Student: The target is segregation and condensation protein B from Ligilactobacillus hayakitensis: MMLSNQAKIESLLFVSGKEGITSKELSKLTNLSKPDLIEELNNLIHKYNNDVNTSLQIIQADDCYKIVTKREFSDLIKQYLSSQSVTELSGATLEVLAIIAYKQPITRIEVDEIRGVKSSSIFQKLQLLKLIKEHGRKDAPGHPILYKTTTKFLDYFGISSLDELPEIEENNQSNDDFMMLFNQTTIDLNEEE

The starting minibinder is: DLKEIIKIIKELFKAFKKNPKGFFKDPKNREKLKKLLKYAKEKGILDQVMFYLYAYFGLYARSDPNATSEQVDNFYKFFDKQLKKLLQ

Predicted structure:
């Protein structure tokens, strides 16, 4: 029985999981030339993207290809994962995650310095959720652990690589109106505003 | 579409920088932000949109050279409260 080249590629994408598989490895395993492989990959990508009756898509990060769920299903999947004791991210958790995403590789102490408060419980939560991982140690006293975001972070936030993160402007000046917001602890824009 | 969402967030952020005190009181900005948050919740991308909102507004506040950690924490509490109200 002759297997189709698209089906071979699809099966390899499925079993390779979140790590994905390179075009070089796909070419080797399917015995397709690089041009023929890319044509088949593009056809398969187009097939998934245009099929509203599948939850699956194929993404490319560098020369690595992965099969993942489409972004619009993330709430459904998150709901399923929540029934397995996964919790939604809080504002503080999202802040820590943003600091790591934009300043990685970074230590917990460096994050705490940026925030002015300790983040150890948030780091434990982000590691449990597999959104961050250890990435070696800093050459500094105590050799503190360096952290980076994971491929699960990329999948969870719907980007193919860290290059898709938008640039963030730094504040070089303060003004009185902005400083007023910093001092608001009790001002409440009631729902009627 | 993530690219369009980032464009909307950048526009909101520009309006915030121009008039930080008035931004959250302006009905146009509040309605635009409310529509963005409701759309993100409906499409299952709320965490993504919240991440980018905190990145733009929060990291900008953290980078203020004259702001203390307590002042920035007060802003985060205020900002989070405003976002939660708009999602109700």
């Amino acid at each position: 029985m002759m297997l189709s080249n698209q089906a071979k590629i699809e099966s390899l994408l499925f079993v390779s999981g979140k790590e994905g598989i390179t075009s070089k490895e796909l070419s080797k395993l399917t015995n397709l030339s690089k041009p023929d492989l890319i044509e088949e990959l593009n056809n398969l990508i187009h097939k998934y993207n245009n099929d509203v009756n599948t939850s699956l898509q194929i993404i490319q990060a560098d020369d690595c290809y992965k099969i993942v769920t489409k972004r619009e299903f993330s709430d459904l999947i998150k709901q399923y994962l929540s029934s397995q004791s996964v919790t939604e991210l809080s504002g503080a958790t999202l802040e820590v995650l943003a600091i790591i995403a934009y300043k990685q590789p970074i230590t917990r102490i460096e994050v705490d310095e940026i925030r002015g408060v300790k983040s150890s419980s948030i780091f434990q939560k982000l590691q449990l959720l597999k959104l961050i991982k250890e990435h070696g140690r800093k050459d500094a006293p105590g050799h503190p652990i360096l952290y980076k975001t994971t491929t699960k972070f990329l999948d969870y936030f719907g980007i193919s690589s860290l290059d898709e993160l938008p640039e963030i402007e730094e504040n070089n000046q303060s003004n009185d109106d902005f400083m007023m917001l910093f001092n608001q602890t009790t001002i409440d824009l009631n729902e009627e505003e | 579409d993530l690219k369009e969402i980032i464009k909307i967030i950048k526009e909101l952020f520009k309006a915030f920088k121009k008039n930080p005190k008035g931004f959250f009181k302006d009905p146009k900005n509040r309605e635009k932000l409310k529509k963005l948050l409701k759309y993100a919740k409906e499409k299952g991308i709320l965490d993504q949109v919240m991440f980018y909102l905190y990145a733009y507004f929060g990291l900008y506040a953290r980078s203020d050279p004259n702001a203390t950690s307590e002042q920035v924490d007060n802003f985060y509490k205020f900002f989070d409260k405003q976002l939660k109200k708009l999602l109700q």

Where do they meet?

Tutor: The binder's fourth helix lies against target Leu97, Ala98, Phe153 and Phe157, while other contacts follow the target's loop from Pro166 to a helix bearing Phe178 and Phe182. All structures and outcomes here come from computation, not measurement. Mutations are always in the binder, and every residue we mention numbered above 85 is the target's.

Student: The first candidate has asparagine in place of Asp47, which hydrogen-bonds to target Tyr156, and histidine in place of Asp73, which grazes Arg115 and Val117. What happens?

Tutor: Predicted affinity rises, and this becomes the working design. Asn47 keeps the bond and adds contact with target Leu89, and His73 rests on Val117, although binder Arg62 loses its salt bridge to Glu95. Uncharged side chains may suit these nonpolar neighbours, but neither mutation is tested alone.

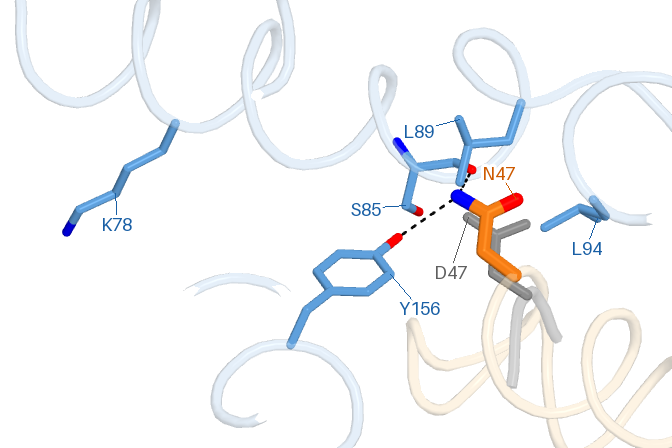
Asparagine (orange) in place of Asp47 (gray), with target residues including Leu89 and Tyr156 in blue. Only one of the repeated predictions is pictured each time, with dashes for its possible hydrogen bonds; some don't hold up in repeat predictions, and the text doesn't count them.

Student: What about histidine in place of Phe75, which leans on target Phe182?

Tutor: Predicted affinity holds steady, so Phe75 stays. Histidine meets Leu181 and Phe182, suggesting that either ring can serve.

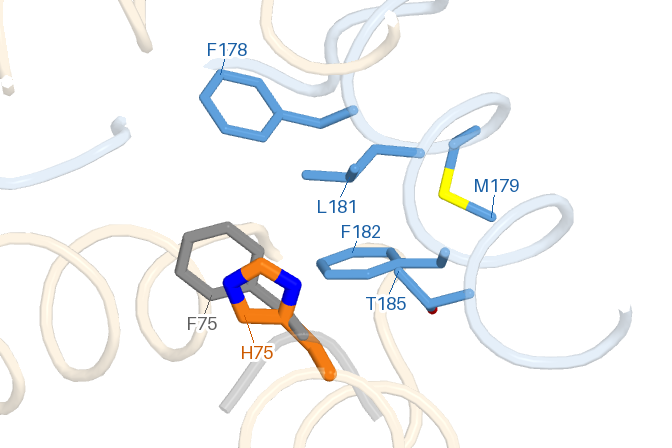
Histidine in place of Phe75, near target Leu181 and Phe182.

Student: Gln71 touches target Phe182 and hydrogen-bonds to Asn183. How does tryptophan in place of Gln71 fare?

Tutor: It is expected to make little difference and is not kept. Tryptophan contacts Phe178, Met179 and Phe182 and bonds to the Met179 backbone, perhaps only offsetting the lost Asn183 bond.

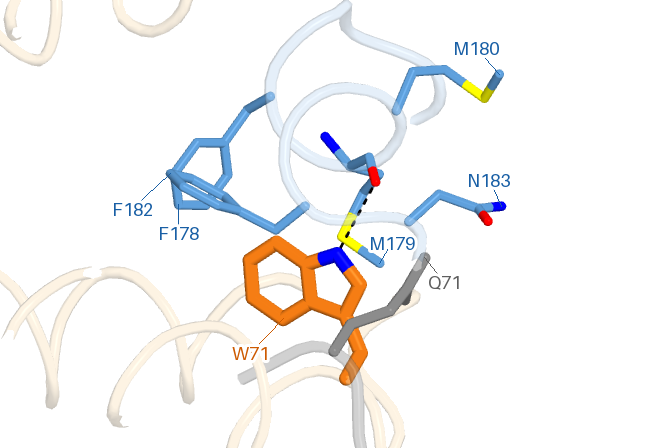
Tryptophan in place of Gln71, with target Phe178, Met179, Phe182 and Asn183.

Student: Take tyrosine in place of Phe13, tyrosine in place of Lys41 and leucine in place of Tyr56. Phe13 skims target Glu169, Lys41 has no lasting contact, and Tyr56 covers Pro166 and Ile168.

Tutor: Predicted affinity falls, so the working design stands. Positions 13 and 41 gain nothing, while Leu56 keeps Ile168 but loses Pro166. A ring may span that stretch better, though the other mutations could contribute.

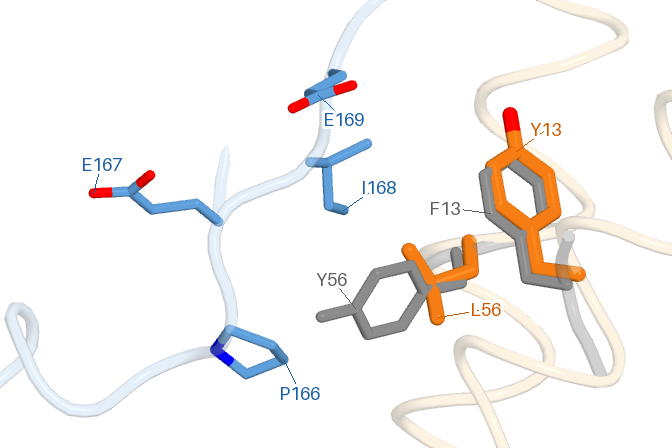
Leucine in place of Tyr56 and tyrosine in place of Phe13, along target Pro166 to Glu169.

Student: And methionine in place of Asp64, which hydrogen-bonds to target Asn171 and Ser174, with tyrosine in place of Phe78, which touches Leu189?

Tutor: The pair is expected to help, and both join the working design. Met64 lies along Asn171, Ser174 and Asn175 and reaches Phe178 and Phe182. Tyr78 adds Thr185 and Asp188. Broader packing, including a flexible nonpolar chain against aromatic rings, plausibly outweighs the lost bonds.

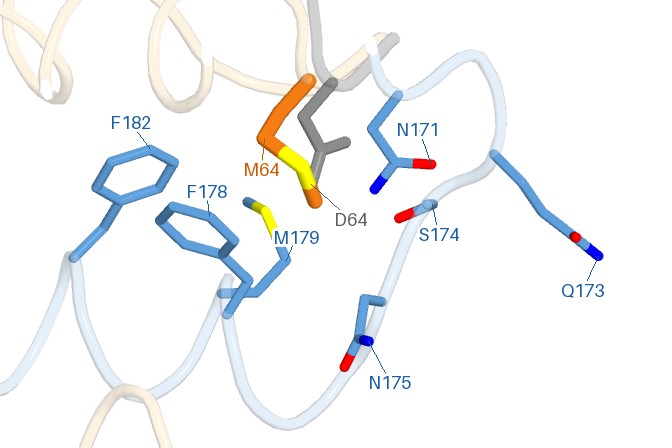
Methionine in place of Asp64, with target Asn171, Ser174, Phe178 and Phe182.

Student: Phe16 contacts target Phe178 and Leu181, and Tyr60 contacts Glu169, Glu170, Asn171 and Phe178. What comes of methionine in place of Phe16 and isoleucine in place of Tyr60?

Tutor: Predicted affinity falls sharply, and both are dropped. Met16 retains only Leu181, and Ile60 has no stable contact. Removing both rings probably loosens the hold on the target's loop and Phe178.

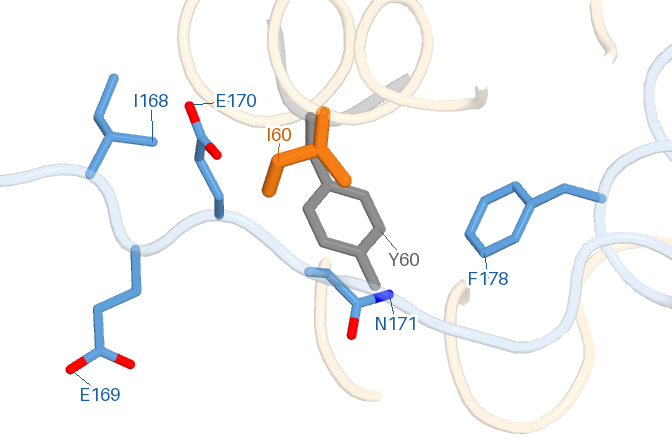
Isoleucine in place of Tyr60, with target Glu169, Glu170, Asn171 and Phe178.

Student: Suppose we have valine in place of that same Phe16, and histidine in place of Lys81, which touches target Leu189.

Tutor: That is expected to hurt, so neither carries forward. Val16 keeps Phe178 but loses Leu181, and His81 trades Leu189 for a hydrogen bond to Glu192. Reduced nonpolar contact at either position could be responsible.

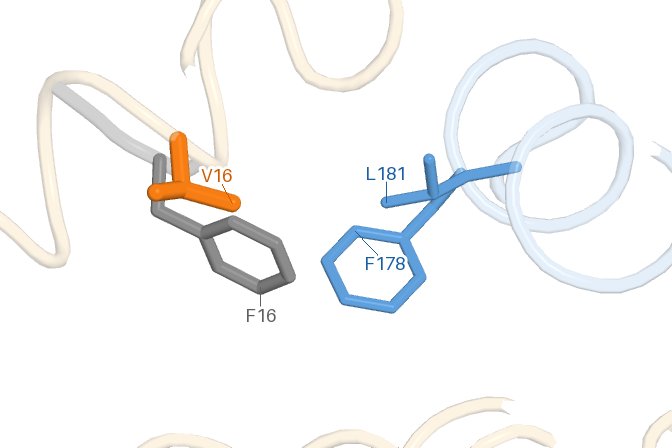
Valine in place of Phe16, with target Phe178 and Leu181.

Student: How about leucine in place of Ile6, which sits on target Pro166, and leucine in place of Lys17, which forms a salt bridge with Glu169?

Tutor: Predicted affinity is about level, and the working design is unchanged. Each leucine only brushes the old partner, so those contacts may contribute little.

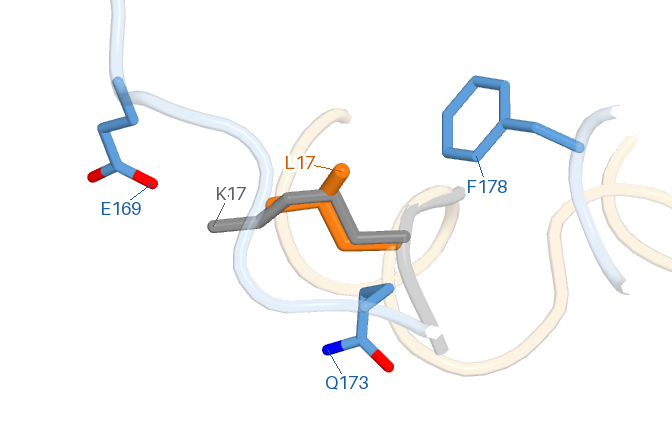
Leucine in place of Lys17, with target Glu169 and Gln173.

Student: Another candidate has tyrosine in place of Lys43, which lacks a steady target partner, and arginine in place of Tyr54, which lies against Gly91 and Leu94.

Tutor: It is expected to hurt badly and is set aside. Tyr43 finds no partner either. Arg54 keeps both contacts and bonds to the Gly91 backbone, but binder Leu59, Tyr60 and Ser69 each lose an interaction. Placing a charge against this nonpolar patch may be costly, though that mutation is not isolated.

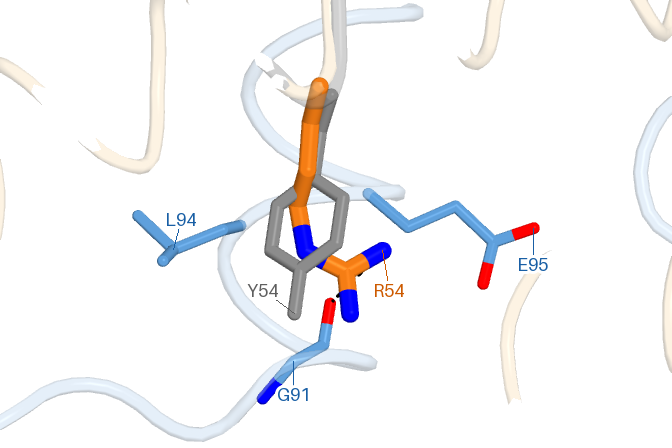
Arginine in place of Tyr54, with target Gly91, Leu94 and Glu95.

Student: Consider glutamate in place of Lys21, phenylalanine in place of Gln48 and histidine in place of Ser63. Lys21 grazes target Leu181, while Gln48 and Ser63 hydrogen-bond to the backbones of Tyr156 and Asn171, respectively.

Tutor: Predicted affinity falls steeply, and none is kept. Glu21 makes only glancing contacts. Phe48 still touches Phe157 and His63 still touches Glu170, but both backbone bonds vanish, a likely source of the loss.

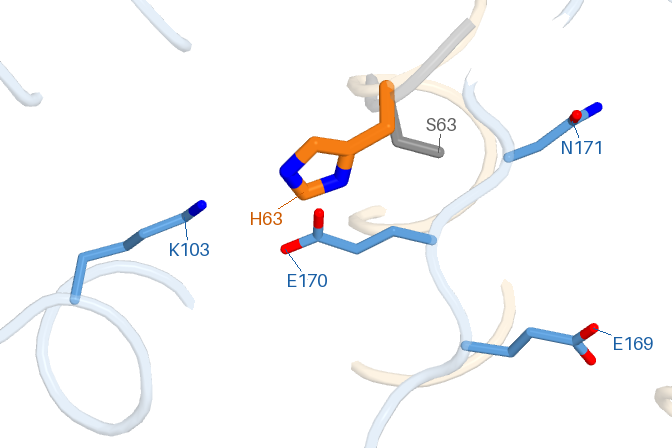
Histidine in place of Ser63, with target Glu170 and Asn171.

Student: What of phenylalanine in place of Leu59, which contacts target Ile99, Tyr102 and Ile168, and serine in place of Ala61, which contacts Phe182?

Tutor: The expected effect is neutral, so the working design stays. Phe59 adds Ala98 and Ser61 adds Phe178. The contacts don't explain why this brings no gain.

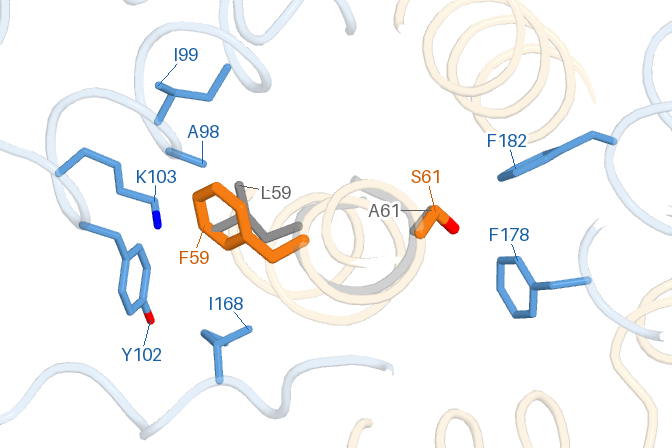
Phenylalanine in place of Leu59 and serine in place of Ala61, with target Ala98, Ile99, Tyr102, Phe178 and Phe182.

Student: And phenylalanine in place of Tyr56, the ring over target Pro166 and Ile168?

Tutor: Predicted affinity rises, and the working design takes it. Phe56 keeps both contacts, and binder Tyr60 gains a hydrogen bond to Asn171. This single mutation removes only a hydroxyl, so the nonpolar patch seems to prefer a plain ring.

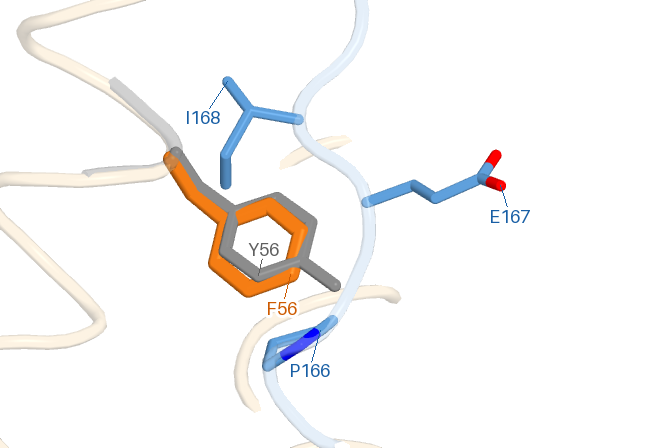
Phenylalanine in place of Tyr56, with target Pro166 and Ile168.

Student: Phe13 now rests on target Glu169, and Ser69 bonds to the Glu113 backbone. What follows from tyrosine in place of Phe13 and proline in place of Ser69?

Tutor: Together they are expected to hurt, and the candidate is discarded. Tyr13 bonds to the Glu169 backbone, but Pro69 only skims Glu113 through Gly116. Proline cannot donate a hydrogen bond and constrains the backbone, which may explain the decline.

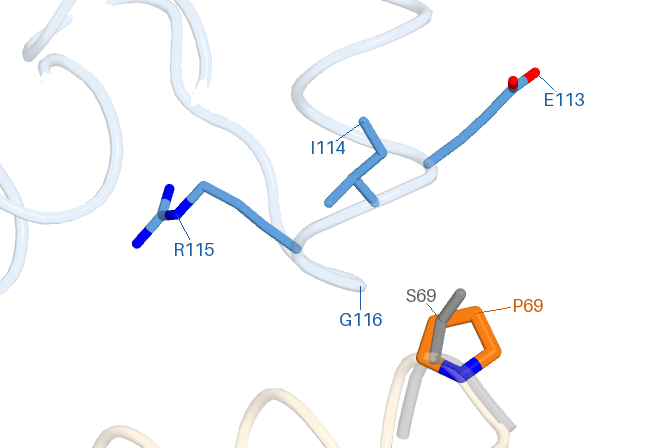
Proline in place of Ser69, with target Glu113 through Gly116.

Student: What does valine in place of Lys21 do, given that the lysine now touches target Met180?

Tutor: Predicted affinity hardly moves, so Lys21 remains. Valine contacts Met180 and Leu181, apparently too small a gain to matter.

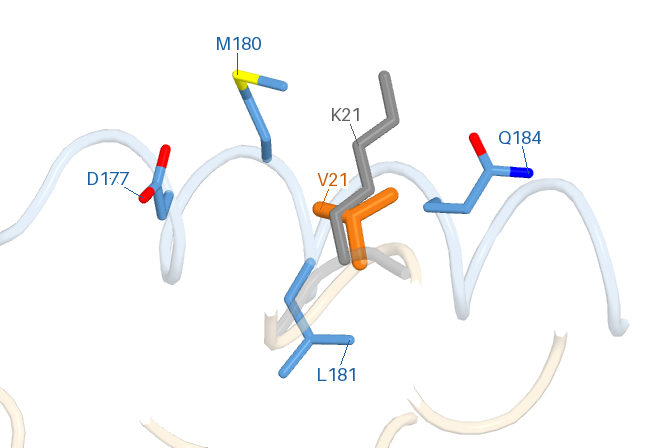
Valine in place of Lys21, with target Met180 and Leu181.

Student: Now take tyrosine in place of Phe13, methionine in place of Pro20 and serine in place of Tyr76. Phe13 touches target Glu169, Pro20 touches Phe178 and Leu181, and Tyr76 packs and hydrogen-bonds at Gly91 and Glu95.

Tutor: Predicted affinity rises, and all three are kept. Tyr13 meets Ile168 and bonds to the Glu169 backbone, Met20 reaches Asp177, Phe178 and Phe182, and Ser76 bonds to Glu95. Binder Phe16 loses its contacts, so Met20 may be taking over its role. No single mutation can claim the gain, and Tyr13 also appears in two weaker candidates.

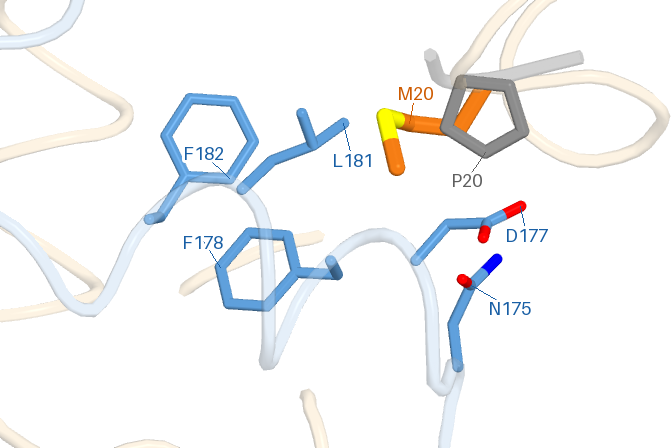
Methionine in place of Pro20, with target Asp177, Phe178 and Phe182.

Student: Which design is best overall?

Tutor: That one, with a confidently modelled interface and predicted affinity far above the start. It carries Tyr13, Met20, Asn47, Phe56, Met64, His73, Ser76 and Tyr78: DLKEIIKIIKELYKAFKKNMKGFFKDPKNREKLKKLLKYAKEKGILNQVMFYLYAFFGLYARSMPNATSEQVHNFSKYFDKQLKKLLQ

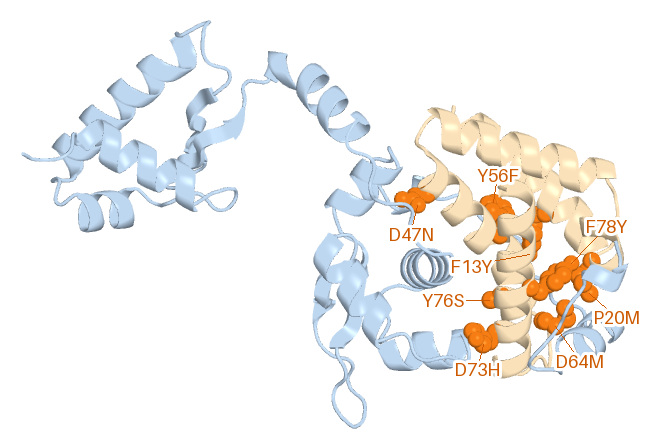
The final complex, with the target pale blue, the binder pale orange and side chains that differ from the start as orange spheres.

Student: So what does this target want from a binder?

Tutor: The predictions favor nonpolar packing supported by hydrogen bonds to the target's backbone. Binder Phe51, never varied, covers the patch around target Leu97 and Phe157. A plain aromatic ring at 56 suits Pro166 and Ile168, the only gain traced to one mutation. Methionines at 20 and 64 and a ring at 75 gather around target Phe178 and Phe182.

On the less certain evidence of combined mutations, the predictions also favor uncharged polar residues at 47 and 73, tyrosines at 54 and 60, and backbone-bonding Gln48 and Ser63. They argue against arginine at 54, aliphatic replacements at 56 and 60, proline at 69, and shrinking Phe16 while it holds the target's helix. Extra bulk at 59 or 71 brings no expected benefit, even when it adds contacts.